# Designing a minibinder against a Photorhabdus protein

The target is a protein, or possibly one domain of a protein, from Photorhabdus luminescens subsp. laumondii TTO1.

Target sequence: MPGGILRKGSLLIPSGYTDHLYIICCDPVFYPKKTKTCFLAVNISSLKLDIPYDRTCILNCGDHPFIRHPSFVFYGRADIFGSVTVEQHMAAGDIKIHEPCGDSVFDRILSGFDISPHVTLEIRNFYKKYCIN

The site spans strands bearing Tyr22 and Phe81, a helix bearing Thr85 and His89, and loops around Pro52, Arg77 and His118.

The starting binder has 89 residues: MKYKIYVEEGATYTLKGNKVTVKFDKDISLDIDLSDDDYVTVTLKRNGKVKISKEISKSLYDSPGVMFVGVFLFDDKFARSYSVTVKRE

Folding the sequences together gives this model.
């Protein structure tokens, strides 16, 4: 049963001709730098032959209902989203809610923010301040 | 220095020297300027107008030799993410 924008939640965000899975890393919080309520989310992308990928956190079929092929957590594509803007696109039907991430898989995804060399400073700071306590 | 560029399905790119242009759909483009020694400049344009500009440290290249660029644009038509991967050969 999909919920709103909540920690461990999942969003389907369109990219090209398909939807892409994003895992919500925290409940929405007031983010002073943007002066609005925001949340961190991270992309899950399929492994493709001969295409480089972030090796930090590899997910497989069964780790989430949307994952049907070996996939990686795309930490370089993580972003801090404005919750009102996302809600507006959800109401318009552009962004969809999907089943929440299970606890074990979520913990693996979240810990990767400390490991991946592709996490930018702003994302790491947001993760540490708002996502791990 | 030689670069290999990976774009998402439906996108195209050109690479001239140290400058990459990626076209997503008819009205969205991403410019990636690799000319500076320390930083990569990434610029997202819609209809030729700059919407997002950021700098990414080249030190990210040295550790795995690959840079992942993700950019989000929320506009009046739809919310969409864009990505490009740059590999240093």
């Amino acid at each position: 049963m999909p919920g709103g924008i909540l920690r461990k939640g999942s969003l389907l965000i369109p990219s090209g001709y398909t939807d892409h899975l994003y895992i919500i890393c925290c409940d929405p919080v007031f983010y002073p730098k943007k002066t609005k309520t925001c949340f961190l989310a991270v992309n899950i992308s399929s492994l493709k032959l001969d295409i480089p990928y972030d090796r930090t956190c590899i997910l497989n079929c069964g780790d989430h209902p949307f994952i049907r092929h070996p996939s990686f957590v795309f930490y370089g594509r993580a972003d801090i989203f404005g919750s009102v803007t996302v809600e507006q696109h959800m109401a318009a039907g552009d962004i969809k809610i999907h089943e929440p991430c299970g606890d074990s898989v979520f913990d693996r995804i979240l810990s990767g923010f400390d490991i991946s060399p592709h996490v930018t400073l702003e994302i790491r700071n947001f993760y540490k301040k708002y996502c791990i306590n | 220095m030689k670069y290999k560029i990976y774009v998402e399905e439906g996108a195209t790119y050109t690479l001239k020297g140290n400058k990459v242009t990626v076209k997503f759909d008819k009205d969205i483009s991403l410019d990636i300027d690799l000319s500076d020694d320390d930083y990569v400049t990434v610029t997202l344009k819609r209809n030729g107008k700059v919407k997002i500009s950021k700098e990414i440290s080249k030190s990210l290249y040295d550790s795995p030799g690959v840079m992942f660029v993700g950019v989000f644009l929320f506009d009046d038509k739809f919310a969409r993410s864009y990505s490009v991967t740059v590999k240093r050969e």

Every structure here, and every gain, loss or tie, is a computational estimate rather than a measurement.

## Trial 1

What happens when the binder takes Pro64 to Asp and Phe74 to Met?

Result: The pair is far superior by the score and becomes the best design so far. Met74 keeps the target's Phe81 and Thr85, trading Ile95 for Val86 and His89, so a flexible side chain may suit this helix. Asp64 gives up proline's packing on target His118 and only grazes Arg55. This trial cannot divide the credit.

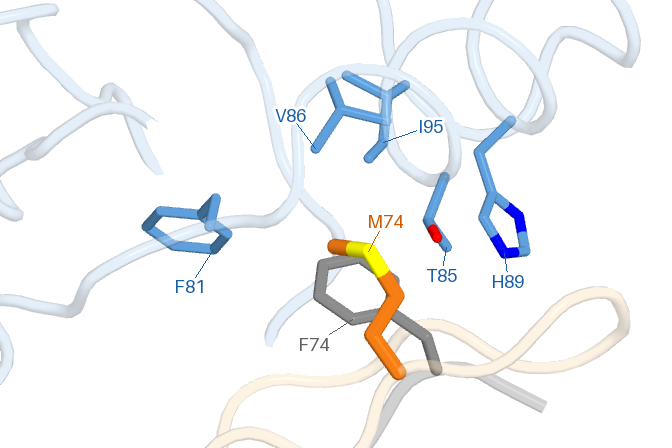
Binder Phe74 to Met beside target Phe81, Thr85, Val86 and His89, with the old side chain gray, the new one orange and target residues blue. In every panel, a dashed line is a polar contact in that particular model; the description keeps to bonds found in a majority of the models.

## Trial 2

How do binder mutations Val66 to Leu and Gly70 to Glu fare?

Result: The design is far inferior by the score. Val66 packed on target Pro52, and Gly70 lay just against Gly76. The mutant cannot be placed reliably on the target, so crowding by either larger side chain is only a guess.

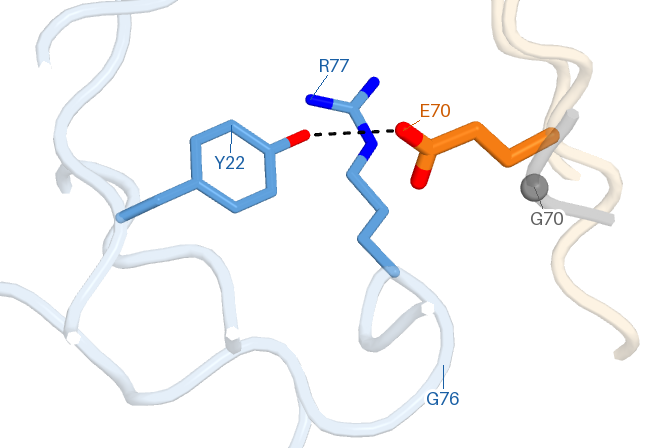
Binder Gly70 to Glu near target Tyr22, Gly76 and Arg77.

## Trial 3

What follows from Tyr6 to Leu, Gly10 to Ala and Phe78 to Lys in the binder?

Result: By the score, this set is greatly inferior. Leu6 holds target Pro52 but loses Ile51, perhaps lacking the ring's reach. Ala10 packs on target Tyr17, while position 78 still only brushes His89. Binder Glu8 also loses its salt bridge to target Arg77.

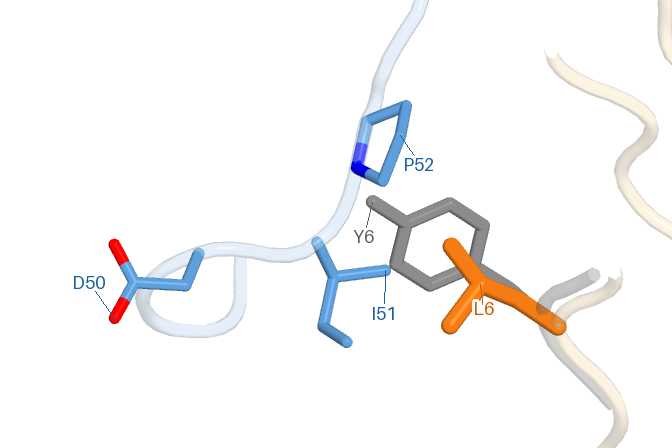
Binder Tyr6 to Leu beside target Asp50, Ile51 and Pro52.

## Trial 4

What does binder Leu60 to Val do?

Result: The score is about level, so Leu60 stays. Valine keeps the backbone hydrogen bond to target His118 and the packing on His118 and Thr120, suggesting that a shorter aliphatic side chain suffices.

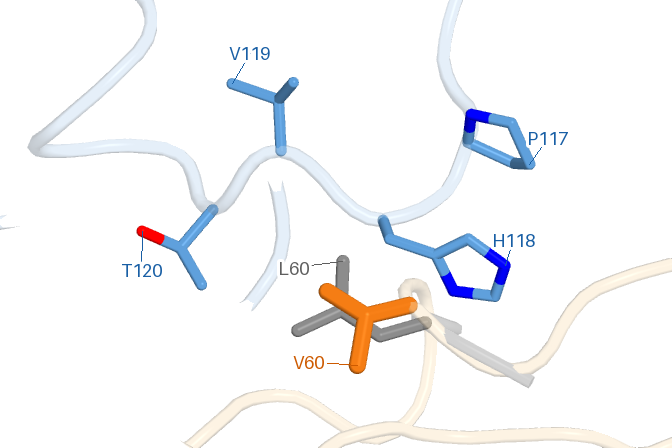
Binder Leu60 to Val beside target His118 and Thr120.

## Trial 5

How does the binder respond to Phe68 to Leu and Ser83 to Pro?

Result: It is much inferior by the score. Leu68 keeps the target's Phe74 and His118 and adds Gly76, but loses Pro52, Tyr53 and Asp54. Pro83 still packs on target Arg77, yet proline lacks a backbone NH and may distort the strand: nearby binder Ser81 loses its backbone bonds to target Pro14 and Arg77.

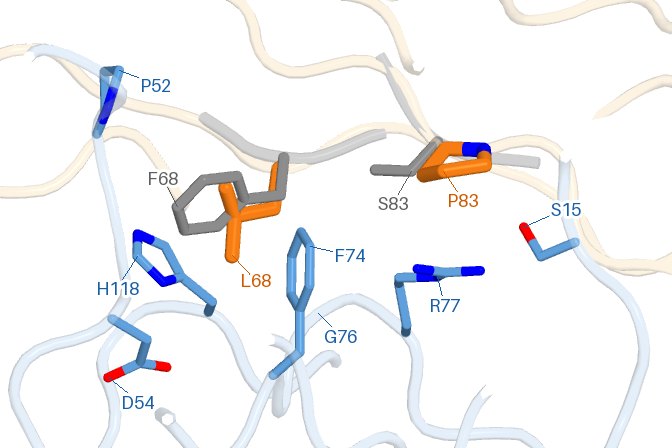
Binder Phe68 to Leu and Ser83 to Pro, with target Pro52, Phe74, Arg77 and His118.

## Trial 6

What comes of binder Asp62 to His with Met74 to Leu?

Result: The score rates the pair far inferior. Asp62 packed on target Pro117 and His118 and hydrogen-bonded to the latter, whereas His62 makes no lasting contact. Branched Leu74 retains only Thr85 of methionine's target partners. Either loss could matter.

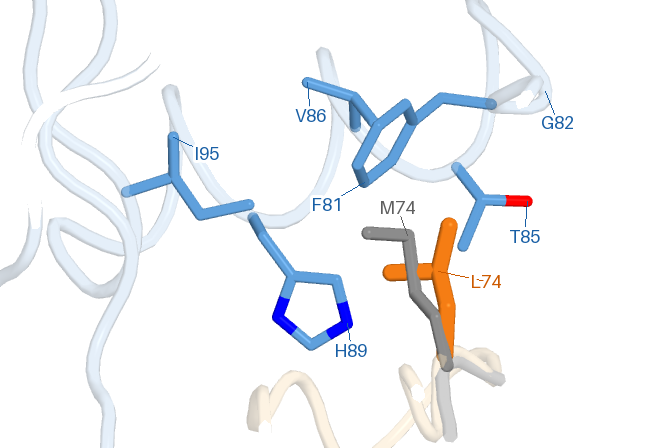
Binder Met74 to Leu beside target Phe81, Thr85, Val86 and His89.

## Trial 7

Where do Glu9 to Gln and Phe68 to Tyr leave the binder?

Result: They leave it inferior by a wide margin in the score. Gln9 loses glutamate's packing on target Tyr17. Tyr68 hydrogen-bonds to the backbone of target Asp54 but leaves Pro52, so the added hydroxyl may displace the ring.

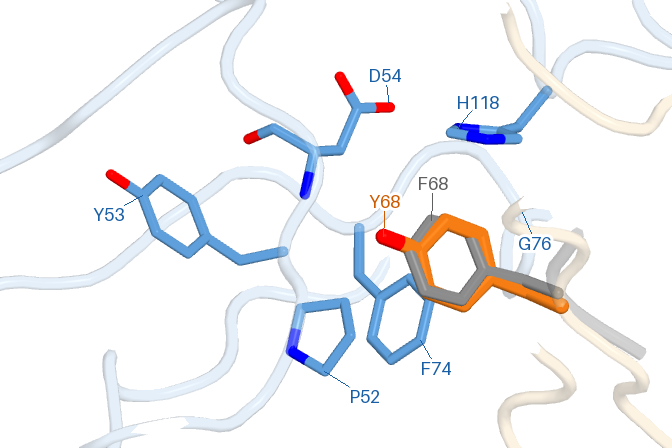
Binder Phe68 to Tyr among target Pro52, Tyr53, Asp54, Phe74 and His118.

## Trial 8

What is the effect of binder Leu60 to Phe?

Result: This mutant is far inferior by the score. Phe60 keeps target Thr120 but loses both the packing and the backbone hydrogen bond with His118. The ring is probably too bulky for the loop to sit as before.

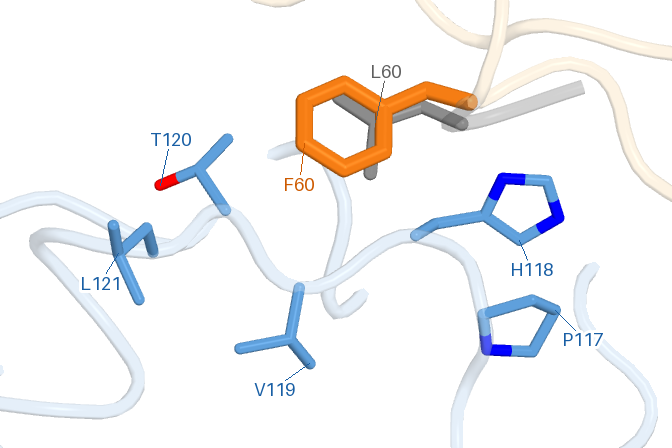
Binder Leu60 to Phe beside target His118 and Thr120.

## Trial 9

How do binder Leu60 to Ser and Ser81 to Leu compare?

Result: Together they are much inferior by the score. Small, polar Ser60 merely grazes target Pro117 and His118, losing leucine's packing and backbone bond. Leu81 packs on target Arg77 and bonds to Ser15 through its backbone, but cannot make serine's side-chain hydrogen bonds to Tyr22 and Arg77.

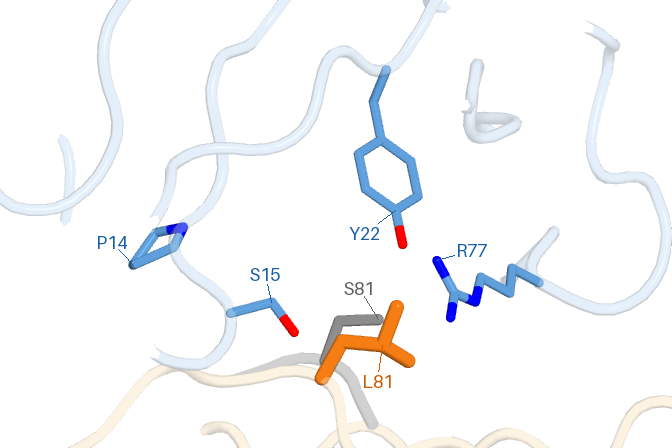
Binder Ser81 to Leu near target Pro14, Ser15, Tyr22 and Arg77.

## Trial 10

What happens with Ser81 to Asp and Tyr82 to Pro in the binder?

Result: The score is essentially unchanged, and neither mutation is kept. Asp81 loses the backbone bond to target Pro14 but hydrogen-bonds to Ser15, His20 and Tyr22, so one polar network may replace another. Position 82 has only a glancing contact with target Arg77 either way.

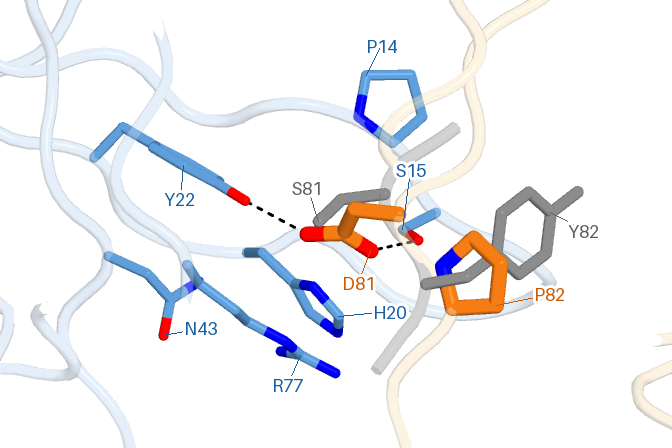
Binder Ser81 to Asp and Tyr82 to Pro near target Ser15, His20, Tyr22 and Arg77.

## Trial 11

How does binder Leu60 to Ile fare?

Result: It roughly ties by the score, and Leu60 remains. Isoleucine preserves the contacts with target His118 and Thr120, suggesting that aliphatic character matters more than branching here.

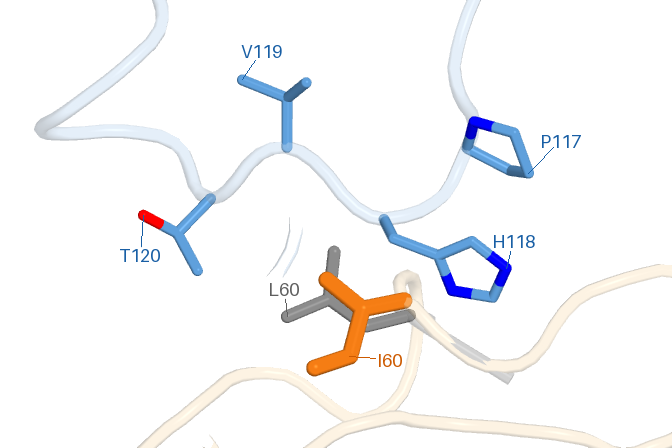
Binder Leu60 to Ile beside target His118 and Thr120.

## Trial 12

What does binder Met74 to Phe do?

Result: The reversion is inferior by the score. Phe74 packs on target Thr85, His89 and Ile95, missing methionine's Phe81 and Val86. This isolates a benefit of Met74, plausibly its ability to bend along the helix.

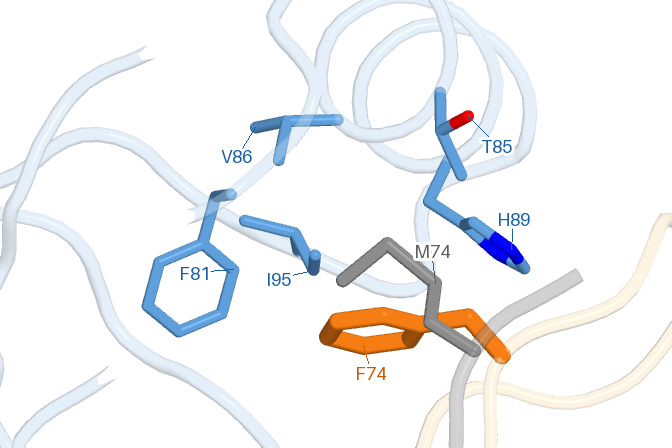
Binder Met74 to Phe among target Phe81, Thr85, Val86, His89 and Ile95.

## Trial 13

What follows from binder Asp75 to Asn?

Result: By the score, asparagine is inferior. The backbone hydrogen bond to target His89 persists, so the contacts do not explain the drop. The lost negative charge may matter.

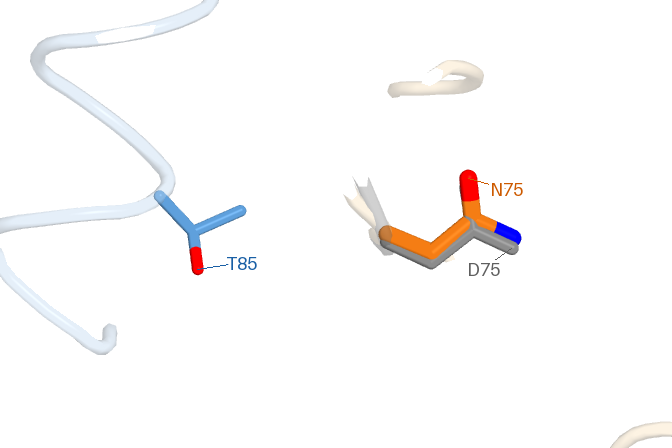
Binder Asp75 to Asn near target Thr85.

## Trial 14

How does the binder fare with Tyr6 to Glu, Leu60 to Val and Ala79 to Ile?

Result: The combination is inferior by the score. Glu6 only skims target Ile51 and Pro52, where tyrosine packed, and brings a like charge near Asp50. Val60 lacks its backbone bond to target His118 this time. Ile79 adds target Ile13, Pro14 and Ile95 to alanine's His89 contact. Since Val60 alone is neutral, the other mutations or their interplay seem responsible.

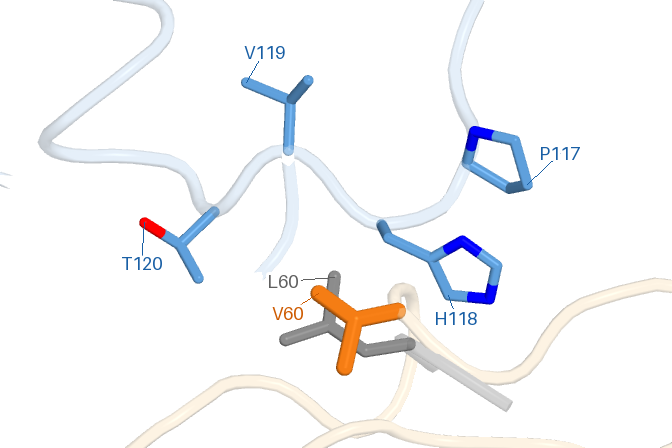
Binder Leu60 to Val with target Pro117, His118 and Thr120.

## Trial 15

What comes of binder Asp75 to Asn with Lys77 to Arg?

Result: The score places this pair as inferior. Asn75 keeps the backbone bond to target His89, which position 77 only brushes before and after. The contacts offer no explanation, though Asn75 alone also lowers the score.

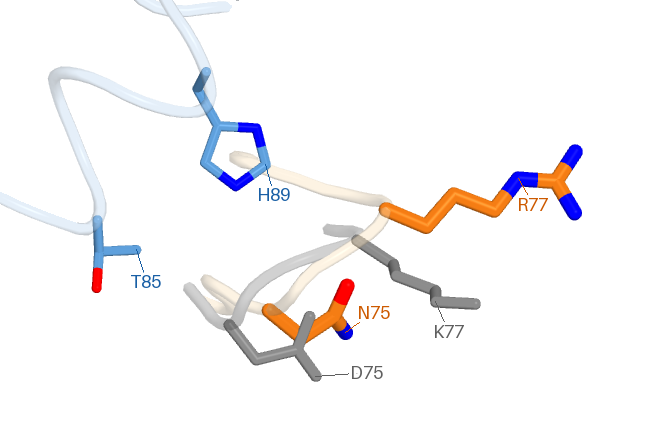
Binder Asp75 to Asn and Lys77 to Arg near target Thr85 and His89.

## Trial 16

What do binder Ala79 to Val, Ser83 to Val and Glu89 to Val do together?

Result: The set is superior by the score and becomes the best design so far. Val79 extends from target His89 to Pro14 and Ile95, and Val83 adds target Phe74 to its Arg77 contact. Binder position 89 has no stable contact either way. Valine suits strands, and the added nonpolar packing may explain the gain, which comes despite binder Glu8 losing its salt bridge and Met74 leaving target Phe81.

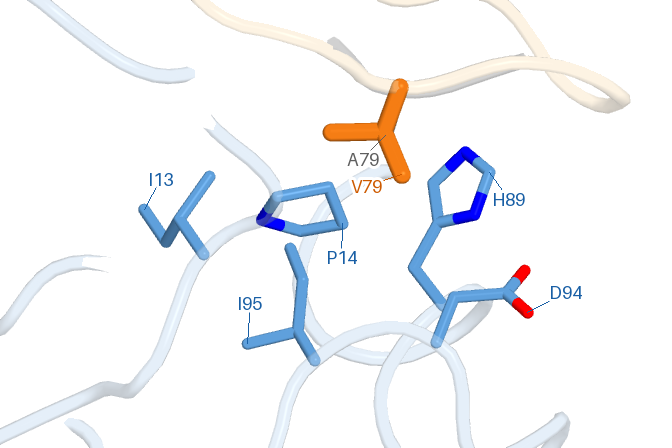
Binder Ala79 to Val beside target Pro14, His89 and Ile95.

## Trial 17

What is the effect of binder Val83 to Ile?

Result: The two are comparable by the score, so Val83 stays. Both pack on target Phe74 and Arg77, and the extra carbon appears to add little.

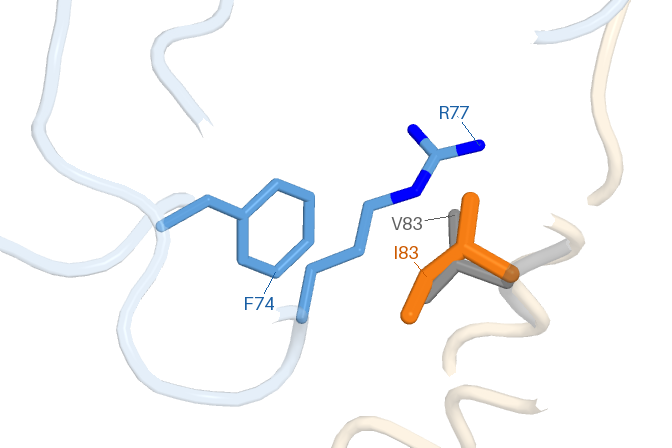
Binder Val83 to Ile beside target Phe74 and Arg77.

## Trial 18

How does binder Phe72 to Ile compare?

Result: Isoleucine is superior by the score and is kept. It holds target Phe81 while exchanging Ile13 for Tyr22 and Asp79, and binder Met74 regains target Phe81. The smaller side chain may let both binder residues settle against that ring.

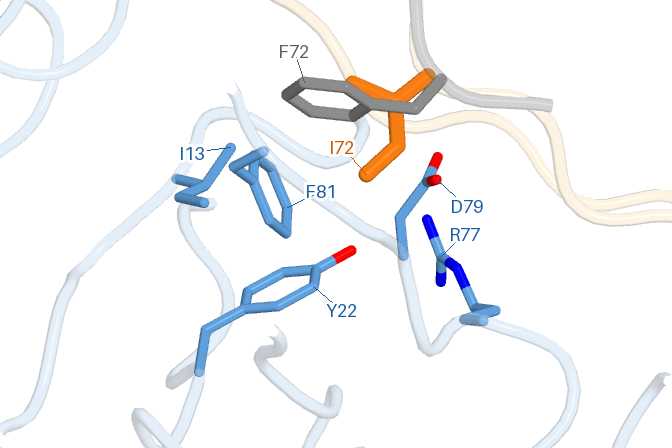
Binder Phe72 to Ile among target Ile13, Tyr22, Asp79 and Phe81.

## What this target wants

The overall best design carries Pro64 to Asp, Phe72 to Ile, Phe74 to Met, Ala79 to Val, Ser83 to Val and Glu89 to Val. It is far superior to the start by the score, and its interface is predicted with confidence.

Final sequence: MKYKIYVEEGATYTLKGNKVTVKFDKDISLDIDLSDDDYVTVTLKRNGKVKISKEISKSLYDSDGVMFVGVILMDDKFVRSYVVTVKRV

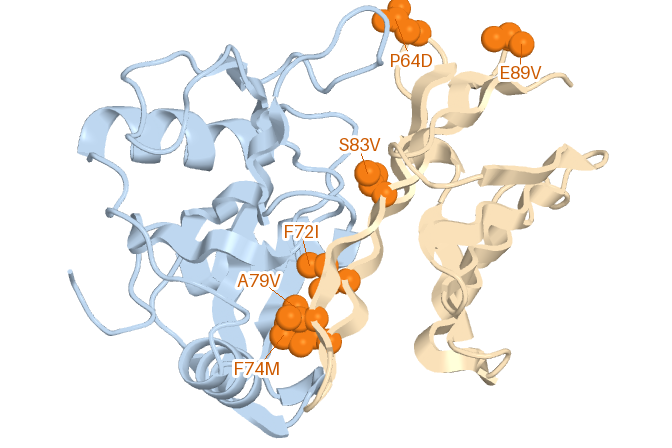
The final complex, with the target pale blue, the binder pale orange and side chains that differ from the start as orange spheres.

The predictions favor nonpolar side chains of suitable shape: binder Ile72 and Met74 around target Phe81 and the helix, and Leu, Val or Ile at binder position 60 against target His118 and Thr120. They disfavor Phe at all three positions, and Asn in place of binder Asp75.

Evidence from combined mutations is less certain. It favors binder Tyr6 and Phe68 on the target's Pro52 loop, Val79 near target Pro14 and Ile95, and Val (or equally Ile) at binder position 83 against target Phe74 and Arg77. Polar contacts appear best served by binder Asp62 at target His118, and Ser or Asp at binder position 81 by target Tyr22. The predictions also suggest avoiding proline at binder position 83 and enlarging binder Val66 and Gly70 together.